# Designing a minibinder for a prefoldin subunit

How does a small protein hold on to a surface that is part oily, part charged and part bare backbone? The site on probable prefoldin subunit 6 from Strongyloidea poses this problem: the edge of a strand offers hydrogen bonds, while the helices beside it mix hydrophobic side chains with acidic and basic ones.

Target sequence: MSAEQLKAQFEEALQKYKEIENDREKYISNRQHLESQLTENTLVKSEFDFLEEDAKVYKLIGACLIRQDIAEARANVEKRLEYITAEMWVVKVIHVFHQNEMS

Starting minibinder, 83 residues: MSEEEKAAKAKKLIEDYAAKHPKIKEKIKSNDGYFIIRRTPDGKIEVAFFSEENGDGFVKKIDPNDPDDKELYAELKKVLFAQ

The two are predicted to dock like this:
Amino acid sequence: MSAEQLKAQFEEALQKYKEIENDREKYISNRQHLESQLTENTLVKSEFDFLEEDAKVYKLIGACLIRQDIAEARANVEKRLEYITAEMWVVKVIHVFHQNEMS
Amino acid sequence: MSEEEKAAKAKKLIEDYAAKHPKIKEKIKSNDGYFIIRRTPDGKIEVAFFSEENGDGFVKKIDPNDPDDKELYAELKKVLFAQ
Repeated sequence: MSAEQLKAQFEEALQKYKEIENDREKYISNRQHLESQLTENTLVKSEFDFLEEDAKVYKLIGACLIRQDIAEARANVEKRLEYITAEMWVVKVIHVFHQNEMS
Repeated sequence: MSEEEKAAKAKKLIEDYAAKHPKIKEKIKSNDGYFIIRRTPDGKIEVAFFSEENGDGFVKKIDPNDPDDKELYAELKKVLFAQ
């Protein structure tokens, strides 16, 4: 094997390593984003548990705030939390799958 | 003052406050979501936002004793909670 062939094999291995590391960084970043969203949405959801009659709930549509029914707004927030939780589960399944490939 | 006028004024007040608070401004710029504005037992006004578009949100307690919050507190109380 020539010195030029050995250098080429080393550079190819280096490139593959960089691609794997980049994919891992994308996974970690996506997971962190979803975790942040879940935390923030959970805090907002908990606000609905403390609402009293004088609370003002509005939906932002374009440039306008429109008064909303509290029960409808709560249902919409709960649906969004279910979606985020499901996406977190998918991300965790992919992560476990990658760990099994490292065997 | 009609409910639409109250809502429009409250939106303006929150946007003016958010202009001084970049983290809040970034989250409000999405067009879909909910605002929850309520008085809390500790004497503050709480503003919460949840974006349906990207899932961002915040909860901010507006403290009448904090110089940065004093104006927003007084105006929201006047617009939304006046007797």

All structures and binding outcomes here come from computation, and none from measurement.

In the starting model, the binder's first strand pairs with the target's strand through the backbones of Gly33, Phe35 and Ile37. Its first helix rests against target Tyr58, Leu60 and Leu65, and its second and third strands face the target's helices. Each candidate is compared with the parent sequence, the best design up to that point. Residues belong to the binder unless marked as the target's.

## What happens with leucine in place of Asn54 and asparagine in place of Asp56?

Prediction: The modelled interaction is about as strong as before, and the parent sequence stays.

Loop position 54 hydrogen-bonds to target Gln37 through its backbone, which leucine can do equally well. Asn56 removes a negative charge near target Glu40 but makes little contact itself. Elsewhere, Asn31 gains a backbone bond to target Gly62, without evident benefit.

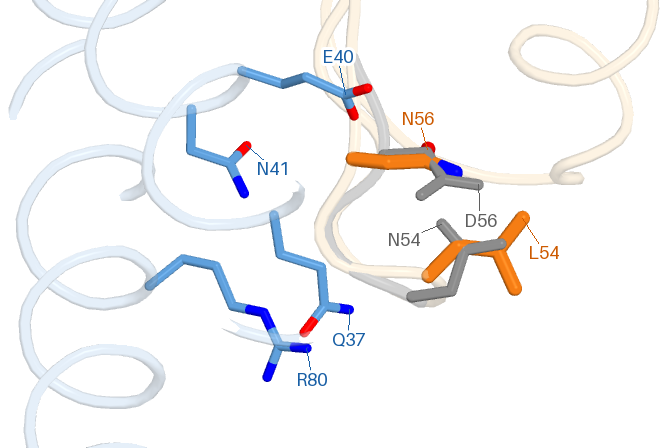
Leucine in place of Asn54 and asparagine in place of Asp56, with old side chains gray, new ones orange, and target Gln37, Glu40, Asn41 and Arg80 blue. The close-ups each come from a single predicted structure, whose polar contacts are dashed; some don't hold up in repeat predictions, and the text doesn't count them.

## What does lysine in place of Asp56 do?

Prediction: This candidate is predicted to bind more tightly and becomes the parent sequence.

Aspartate puts a like charge beside target Glu40, whereas lysine lies against that residue with the opposite charge. The reversal plausibly helps in this setting, even though Arg38 loses its salt bridge to target Glu47.

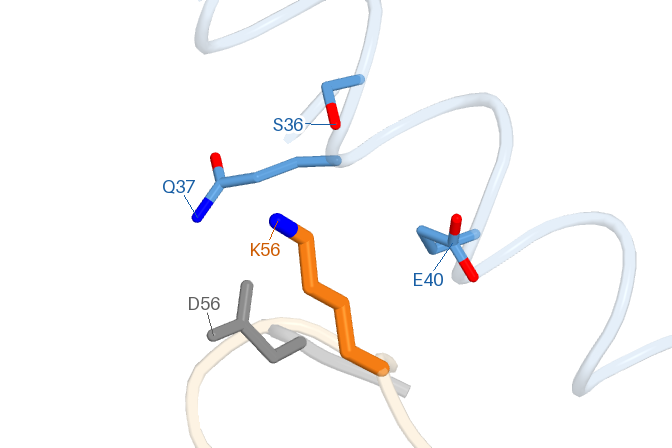
Lysine in place of Asp56, near target Ser36, Gln37 and Glu40.

## What about threonine in place of Tyr34 and valine in place of Glu46?

Prediction: The modelled interaction gets stronger, and both mutations are carried forward.

On the first strand, Thr34 trades tyrosine's contacts with target Lys59 and Asn76 for a hydrogen bond to target Gln68. On the second, Val46 sits against target Glu47, where glutamate brings two acids together, and Arg38 regains its salt bridge to that residue. Relief of repulsion is a reasonable explanation, but neither mutation can be credited alone.

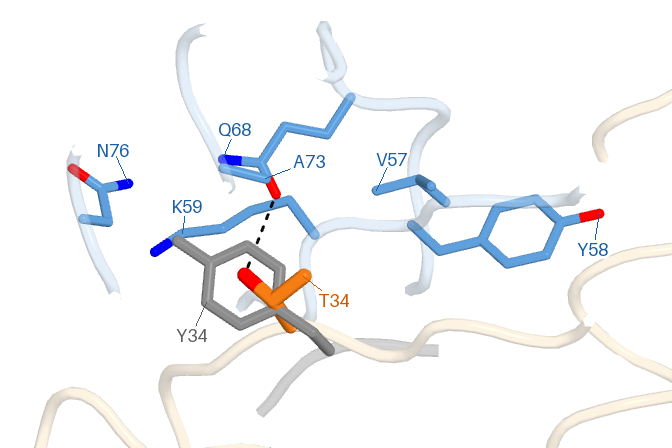
Threonine in place of Tyr34, with target Lys59, Gln68, Ala73 and Asn76.

## How do tryptophan in place of Asn31 and tyrosine in place of Phe35 fare?

Prediction: The pair is expected to give a weaker binder and is dropped.

Trp31 loses the loop's backbone bond to target Gly62 and only grazes target Leu60. Tyr35 preserves the strand pairing but brings a polar hydroxyl toward the oily patch around target Leu65. Either change could be responsible.

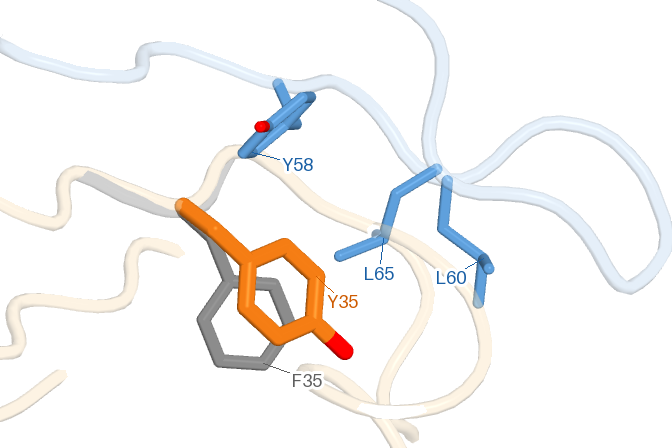
Tyrosine in place of Phe35, beside target Tyr58, Leu60 and Leu65.

## What follows from leucine in place of Val59?

Prediction: Computed affinity decreases, so valine stays.

From the third strand, Val59 nestles against target Leu43, Val44 and Glu47. Leucine adds a backbone bond to target Glu40 but loses target Val44, and Phe50 shifts away from target Val44 and Asn76. The compact valine, whose branching suits a strand, seems to fit this helix face better.

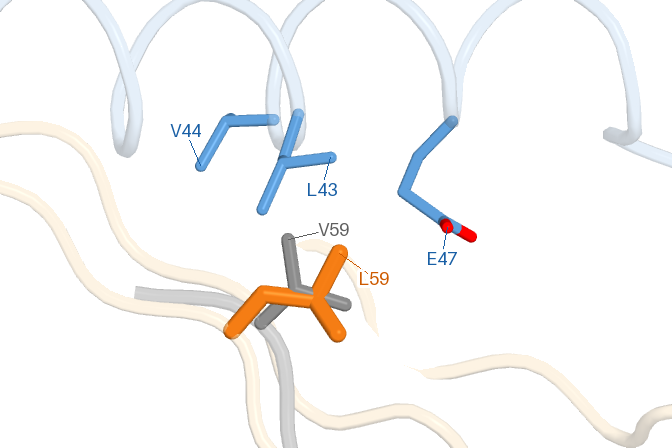
Leucine in place of Val59, facing target Leu43, Val44 and Glu47.

## What happens with serine in place of Ala7 and lysine in place of Arg38?

Prediction: The candidate is predicted to bind more weakly, and neither mutation is kept.

Ser7, in the first helix, retains alanine's packing and adds a hydrogen bond to the backbone of target Leu65. Lys38, on the first strand, still forms a salt bridge with target Glu47 but no longer touches target Phe50. The cost may lie in losing arginine's broad, flat tip, or in placing a hydroxyl among hydrophobic neighbours.

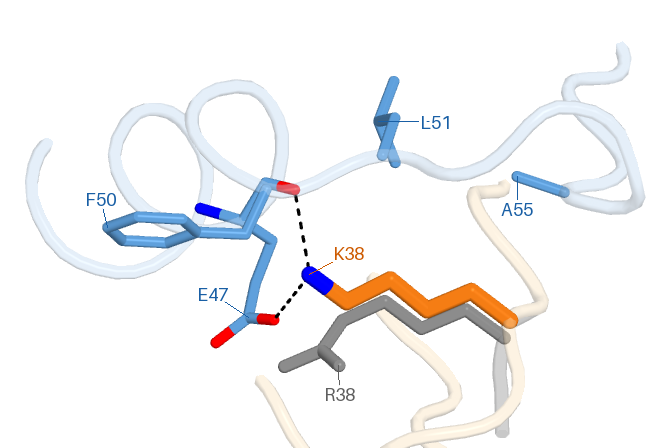
Lysine in place of Arg38, with target Glu47, Phe50, Leu51 and Ala55.

## What about leucine in place of Lys11 and valine in place of Ile37?

Prediction: Computed affinity hardly moves, leaving the parent sequence in place.

In the first helix, Leu11 keeps target Leu65 but loses target Leu60 and Ala63. Val37 maintains the strand pairing while giving up contact with target Tyr58. Phe35 now reaches target Leu60, which may compensate.

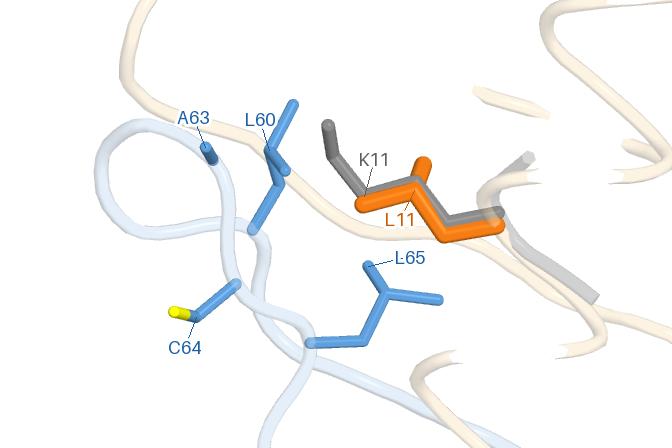
Leucine in place of Lys11, near target Leu60, Ala63 and Leu65.

## How does proline in place of both Arg38 and Phe50 fare?

Prediction: This candidate is far inferior by the score and is set aside.

The model cannot place the binder reliably, so no new contacts can be read. In the parent sequence, Arg38 pairs with target Glu47, and Phe50 lies against target Val44, Asn76 and Val77. Proline removes both side chains and, with its constrained backbone and missing amide hydrogen, probably disturbs both strands.

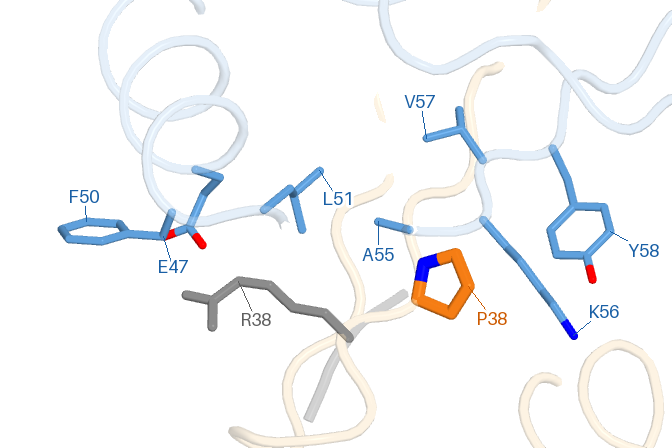
Proline in place of Arg38, shown with target Glu47, Phe50, Ala55 and their neighbours.

## What does isoleucine in place of Phe35 do?

Prediction: Binding is expected to be about the same, and phenylalanine stays.

Both residues bond to the backbone of target Tyr58 and touch target Leu65. A hydrophobic side chain suited to a strand appears sufficient here, with or without a ring.

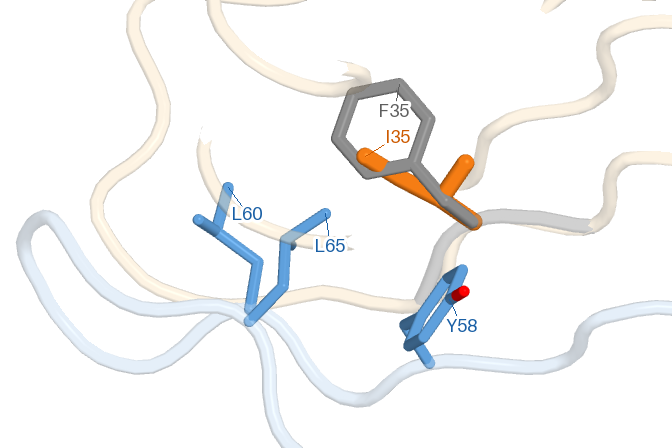
Isoleucine in place of Phe35, beside target Tyr58, Leu60 and Leu65.

## What follows from glutamine in place of Arg38?

Prediction: The modelled interaction gets much weaker, so arginine is retained.

Glutamine finds hydrogen bonds to the backbone of target Phe50 and Glu52, but being neutral it cannot form the salt bridge with target Glu47. As the only mutation, it suggests that ordinary hydrogen bonds are a poor substitute for arginine's charge and reach.

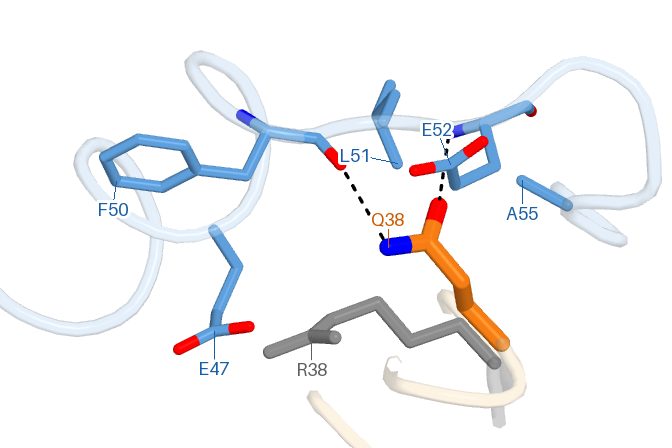
Glutamine in place of Arg38, among target Glu47, Phe50, Leu51, Glu52 and Ala55.

## What happens with tyrosine in place of Phe50 and aspartate in place of Glu52?

Prediction: The candidate is roughly level by the score and is not adopted.

Tyr50 keeps the ring's contacts, adds target Phe48 and hydrogen-bonds to the backbone of target Ala73. In the adjoining loop, the shorter Asp52 holds the salt bridge to target Lys59 but loses a hydrogen bond to target Asn76. Both mutations may be harmless, or their effects may cancel.

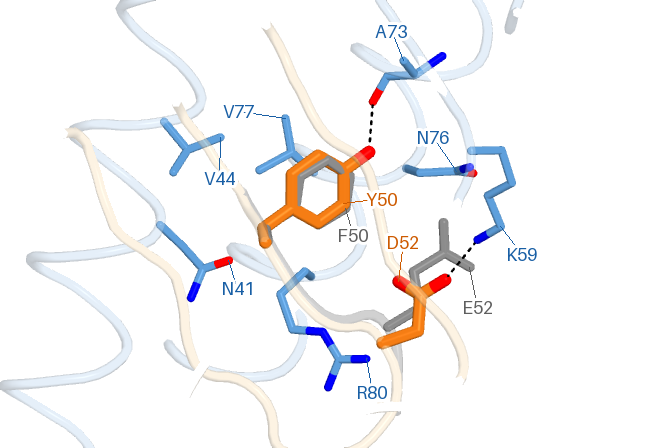
Tyrosine in place of Phe50 and aspartate in place of Glu52, with target Val44, Lys59, Ala73 and Asn76.

## What about threonine in place of Glu52 and glutamate in place of Val59?

Prediction: Computed affinity decreases sharply, and the parent sequence stands.

Thr52 gives up the links to target Lys59 and Asn76 and scarcely reaches target Arg80. Glu59 loses valine's hold on target Leu43 and Val44 and sets a negative charge beside target Glu47. Lost attraction and new repulsion could both contribute.

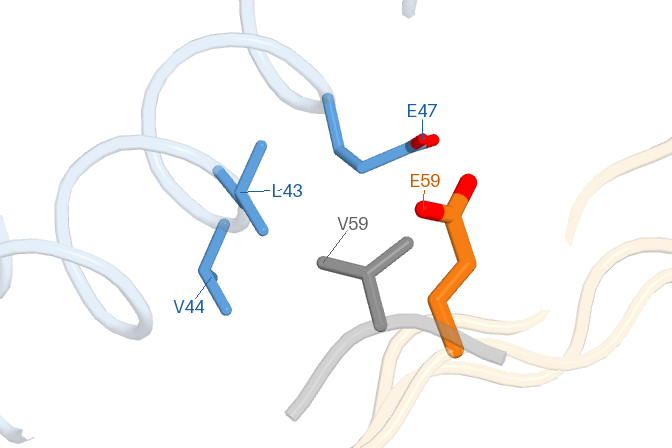
Glutamate in place of Val59, facing target Leu43, Val44 and Glu47.

## How does phenylalanine in place of Glu52 fare?

Prediction: This is expected to be a much weaker binder, so glutamate stays.

The ring rests on target Asn41 and Arg80, but the salt bridge to target Lys59 and the hydrogen bonds to target Asn76 and Arg80 disappear. Hydrophobic bulk apparently cannot replace an acid in this basic, polar corner.

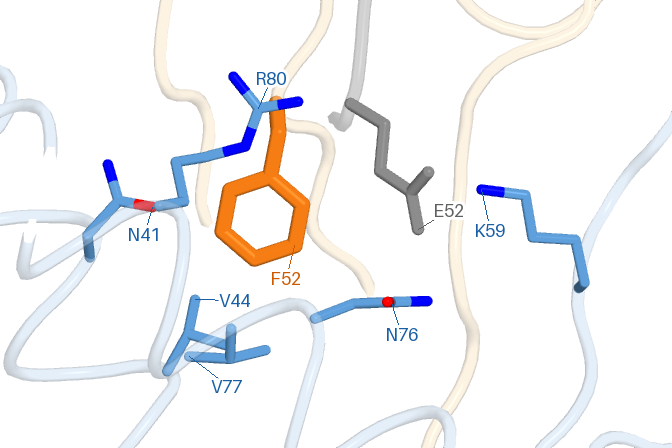
Phenylalanine in place of Glu52, near target Asn41, Lys59, Asn76 and Arg80.

## What follows from tyrosine in place of Lys11 and aspartate in place of Lys56?

Prediction: Computed affinity increases, making this candidate the parent sequence.

Tyr11 touches target Leu60, Ala63 and Leu65 just as lysine does, but an uncharged ring may cover that oily patch better. Position 56 returns to its starting residue. Lys56 only brushes target Glu40 in the outgoing parent sequence, so there may be little to lose, and Asp56 likewise makes scant contact. Elsewhere, Phe35 gains target Leu60 and Phe50 gains target Phe48. The separate effects of the two mutations remain unresolved.

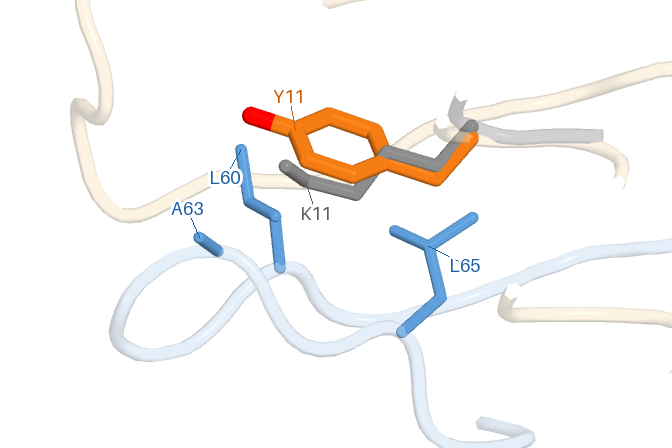
Tyrosine in place of Lys11, near target Leu60, Ala63 and Leu65.

## What happens with tryptophan in place of Gly33 and isoleucine in place of Phe50?

Prediction: The candidate is predicted to bind far more weakly and is dropped.

Ile50 touches only target Asn41, abandoning the ring's seat among target Val44, Phe48, Asn76 and Val77. Trp33 keeps its backbone bond to target Leu60 and leans on that residue, while Tyr11 loses target Ala63 and Leu65. Lost packing at one site and crowding at the other are both plausible causes.

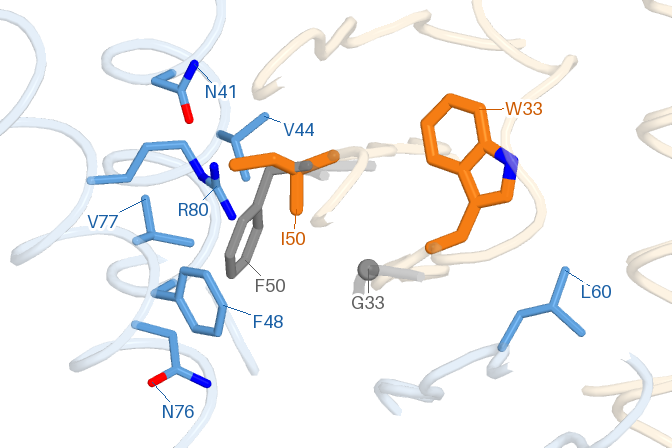
Tryptophan in place of Gly33 and isoleucine in place of Phe50, with target Val44, Phe48, Leu60 and Val77.

## What does serine in place of Ile36 do?

Prediction: The modelled interaction gets weaker, and isoleucine is kept.

Ile36, on the first strand, meets target Phe48. Serine still does and also touches target Leu51, so its own contacts do not explain the decline. A small polar group may suit these oily neighbours poorly, and Ile37 also loses contact with target Tyr58.

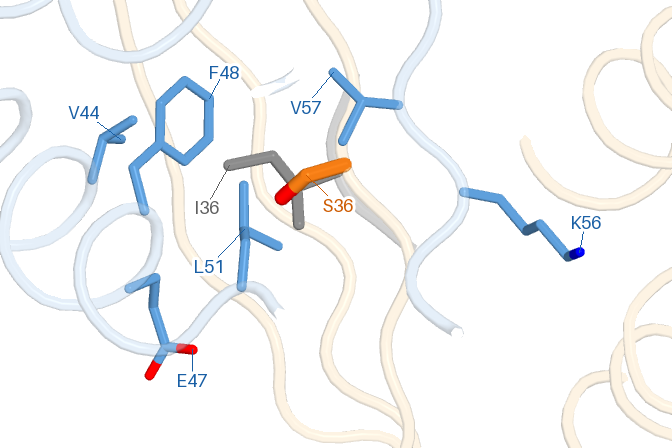
Serine in place of Ile36, among target Val44, Phe48, Leu51 and Val57.

## What about glutamine in place of Glu3?

Prediction: Expected affinity is essentially unchanged, and the mutation is not carried forward.

Glutamine gives up the first helix's salt bridge to target Arg67. That pair, near the end of the binder chain, may be exposed enough to water that it contributes little.

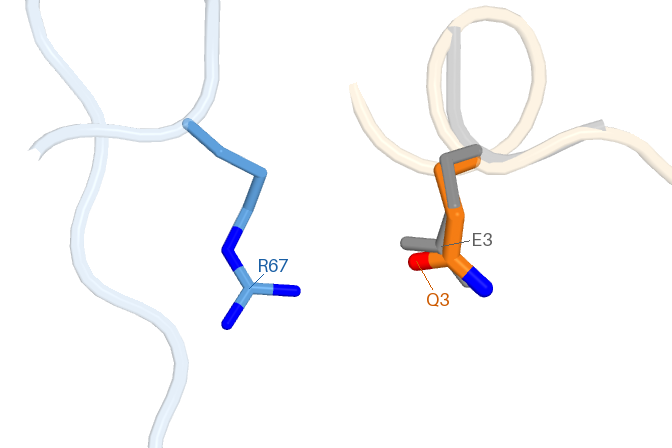
Glutamine in place of Glu3, beside target Arg67.

## How do phenylalanine in place of Tyr11 and tyrosine in place of Phe49 fare?

Prediction: The modelled interaction holds about steady, so the parent sequence remains.

Phe11 covers the same target Leu60, Ala63 and Leu65, which suggests that tyrosine's hydroxyl is dispensable. Position 49, on the second strand, hardly meets the target with either ring.

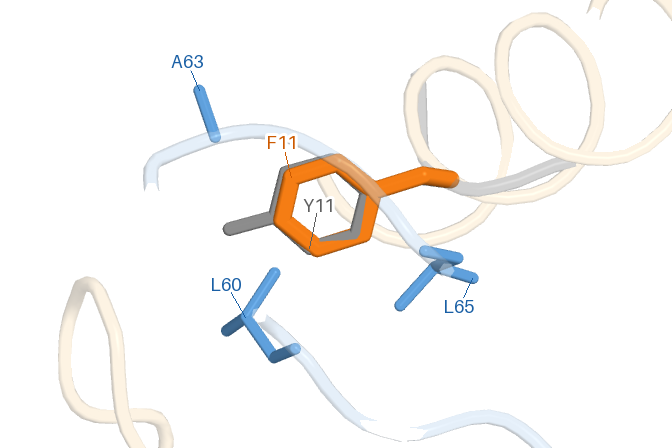
Phenylalanine in place of Tyr11, near target Leu60, Ala63 and Leu65.

## What follows from tyrosine in place of Thr34 and proline in place of Phe50?

Prediction: Computed affinity decreases steeply, and neither mutation is kept.

Tyr34 recovers its starting contacts with target Lys59, Ala73 and Asn76. Pro50, however, retains only target Val44 from the ring's former neighbours and may distort the second strand. Every candidate lacking a ring at position 50 fares far worse, though each carries a second mutation.

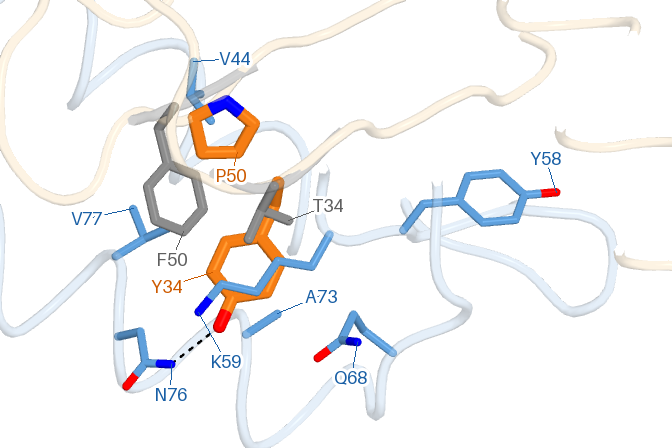
Tyrosine in place of Thr34 and proline in place of Phe50, with target Val44, Lys59, Gln68 and Asn76.

## The best design and what this target wants

The best design overall has tyrosine in place of Lys11, threonine in place of Tyr34 and valine in place of Glu46. It is predicted to bind far more tightly than the start, with a confidently modelled interface.

Final sequence: MSEEEKAAKAYKLIEDYAAKHPKIKEKIKSNDGTFIIRRTPDGKIVVAFFSEENGDGFVKKIDPNDPDDKELYAELKKVLFAQ

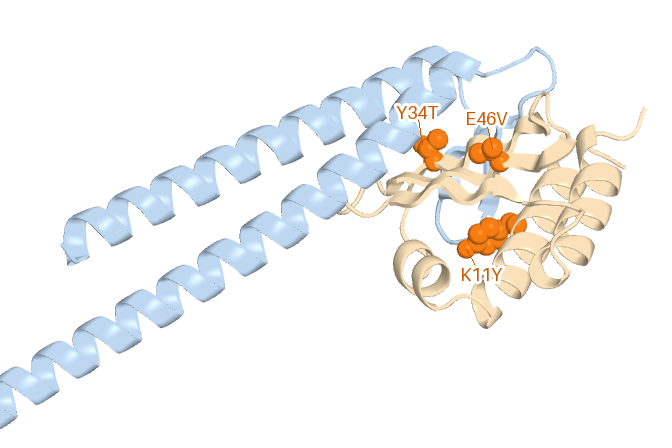
The final complex, with the target pale blue, the binder pale orange and side chains that differ from the start as orange spheres.

The predictions favor an intact first strand, paired with the target's backbone through positions 33, 35 and 37 and flanked by hydrophobic packing. That means an aromatic ring at 11 and a nonpolar side chain at 35 around target Leu60 and Leu65, isoleucine at 36 against target Phe48, and a compact valine at 59. Position 50 appears to need phenylalanine or tyrosine between target Val44 and Val77.

They also favor specific charges: arginine at 38 for target Glu47, an acid at 52 for target Lys59, and probably a neutral residue at 46. The charge at position 3 matters little. The changes to avoid, as modelled, are neutral replacements at 38 or 52, a small polar residue at 36 and leucine at 59. On the less direct evidence of paired mutations, it is also best to keep proline out of the strands and acids away from target Glu47.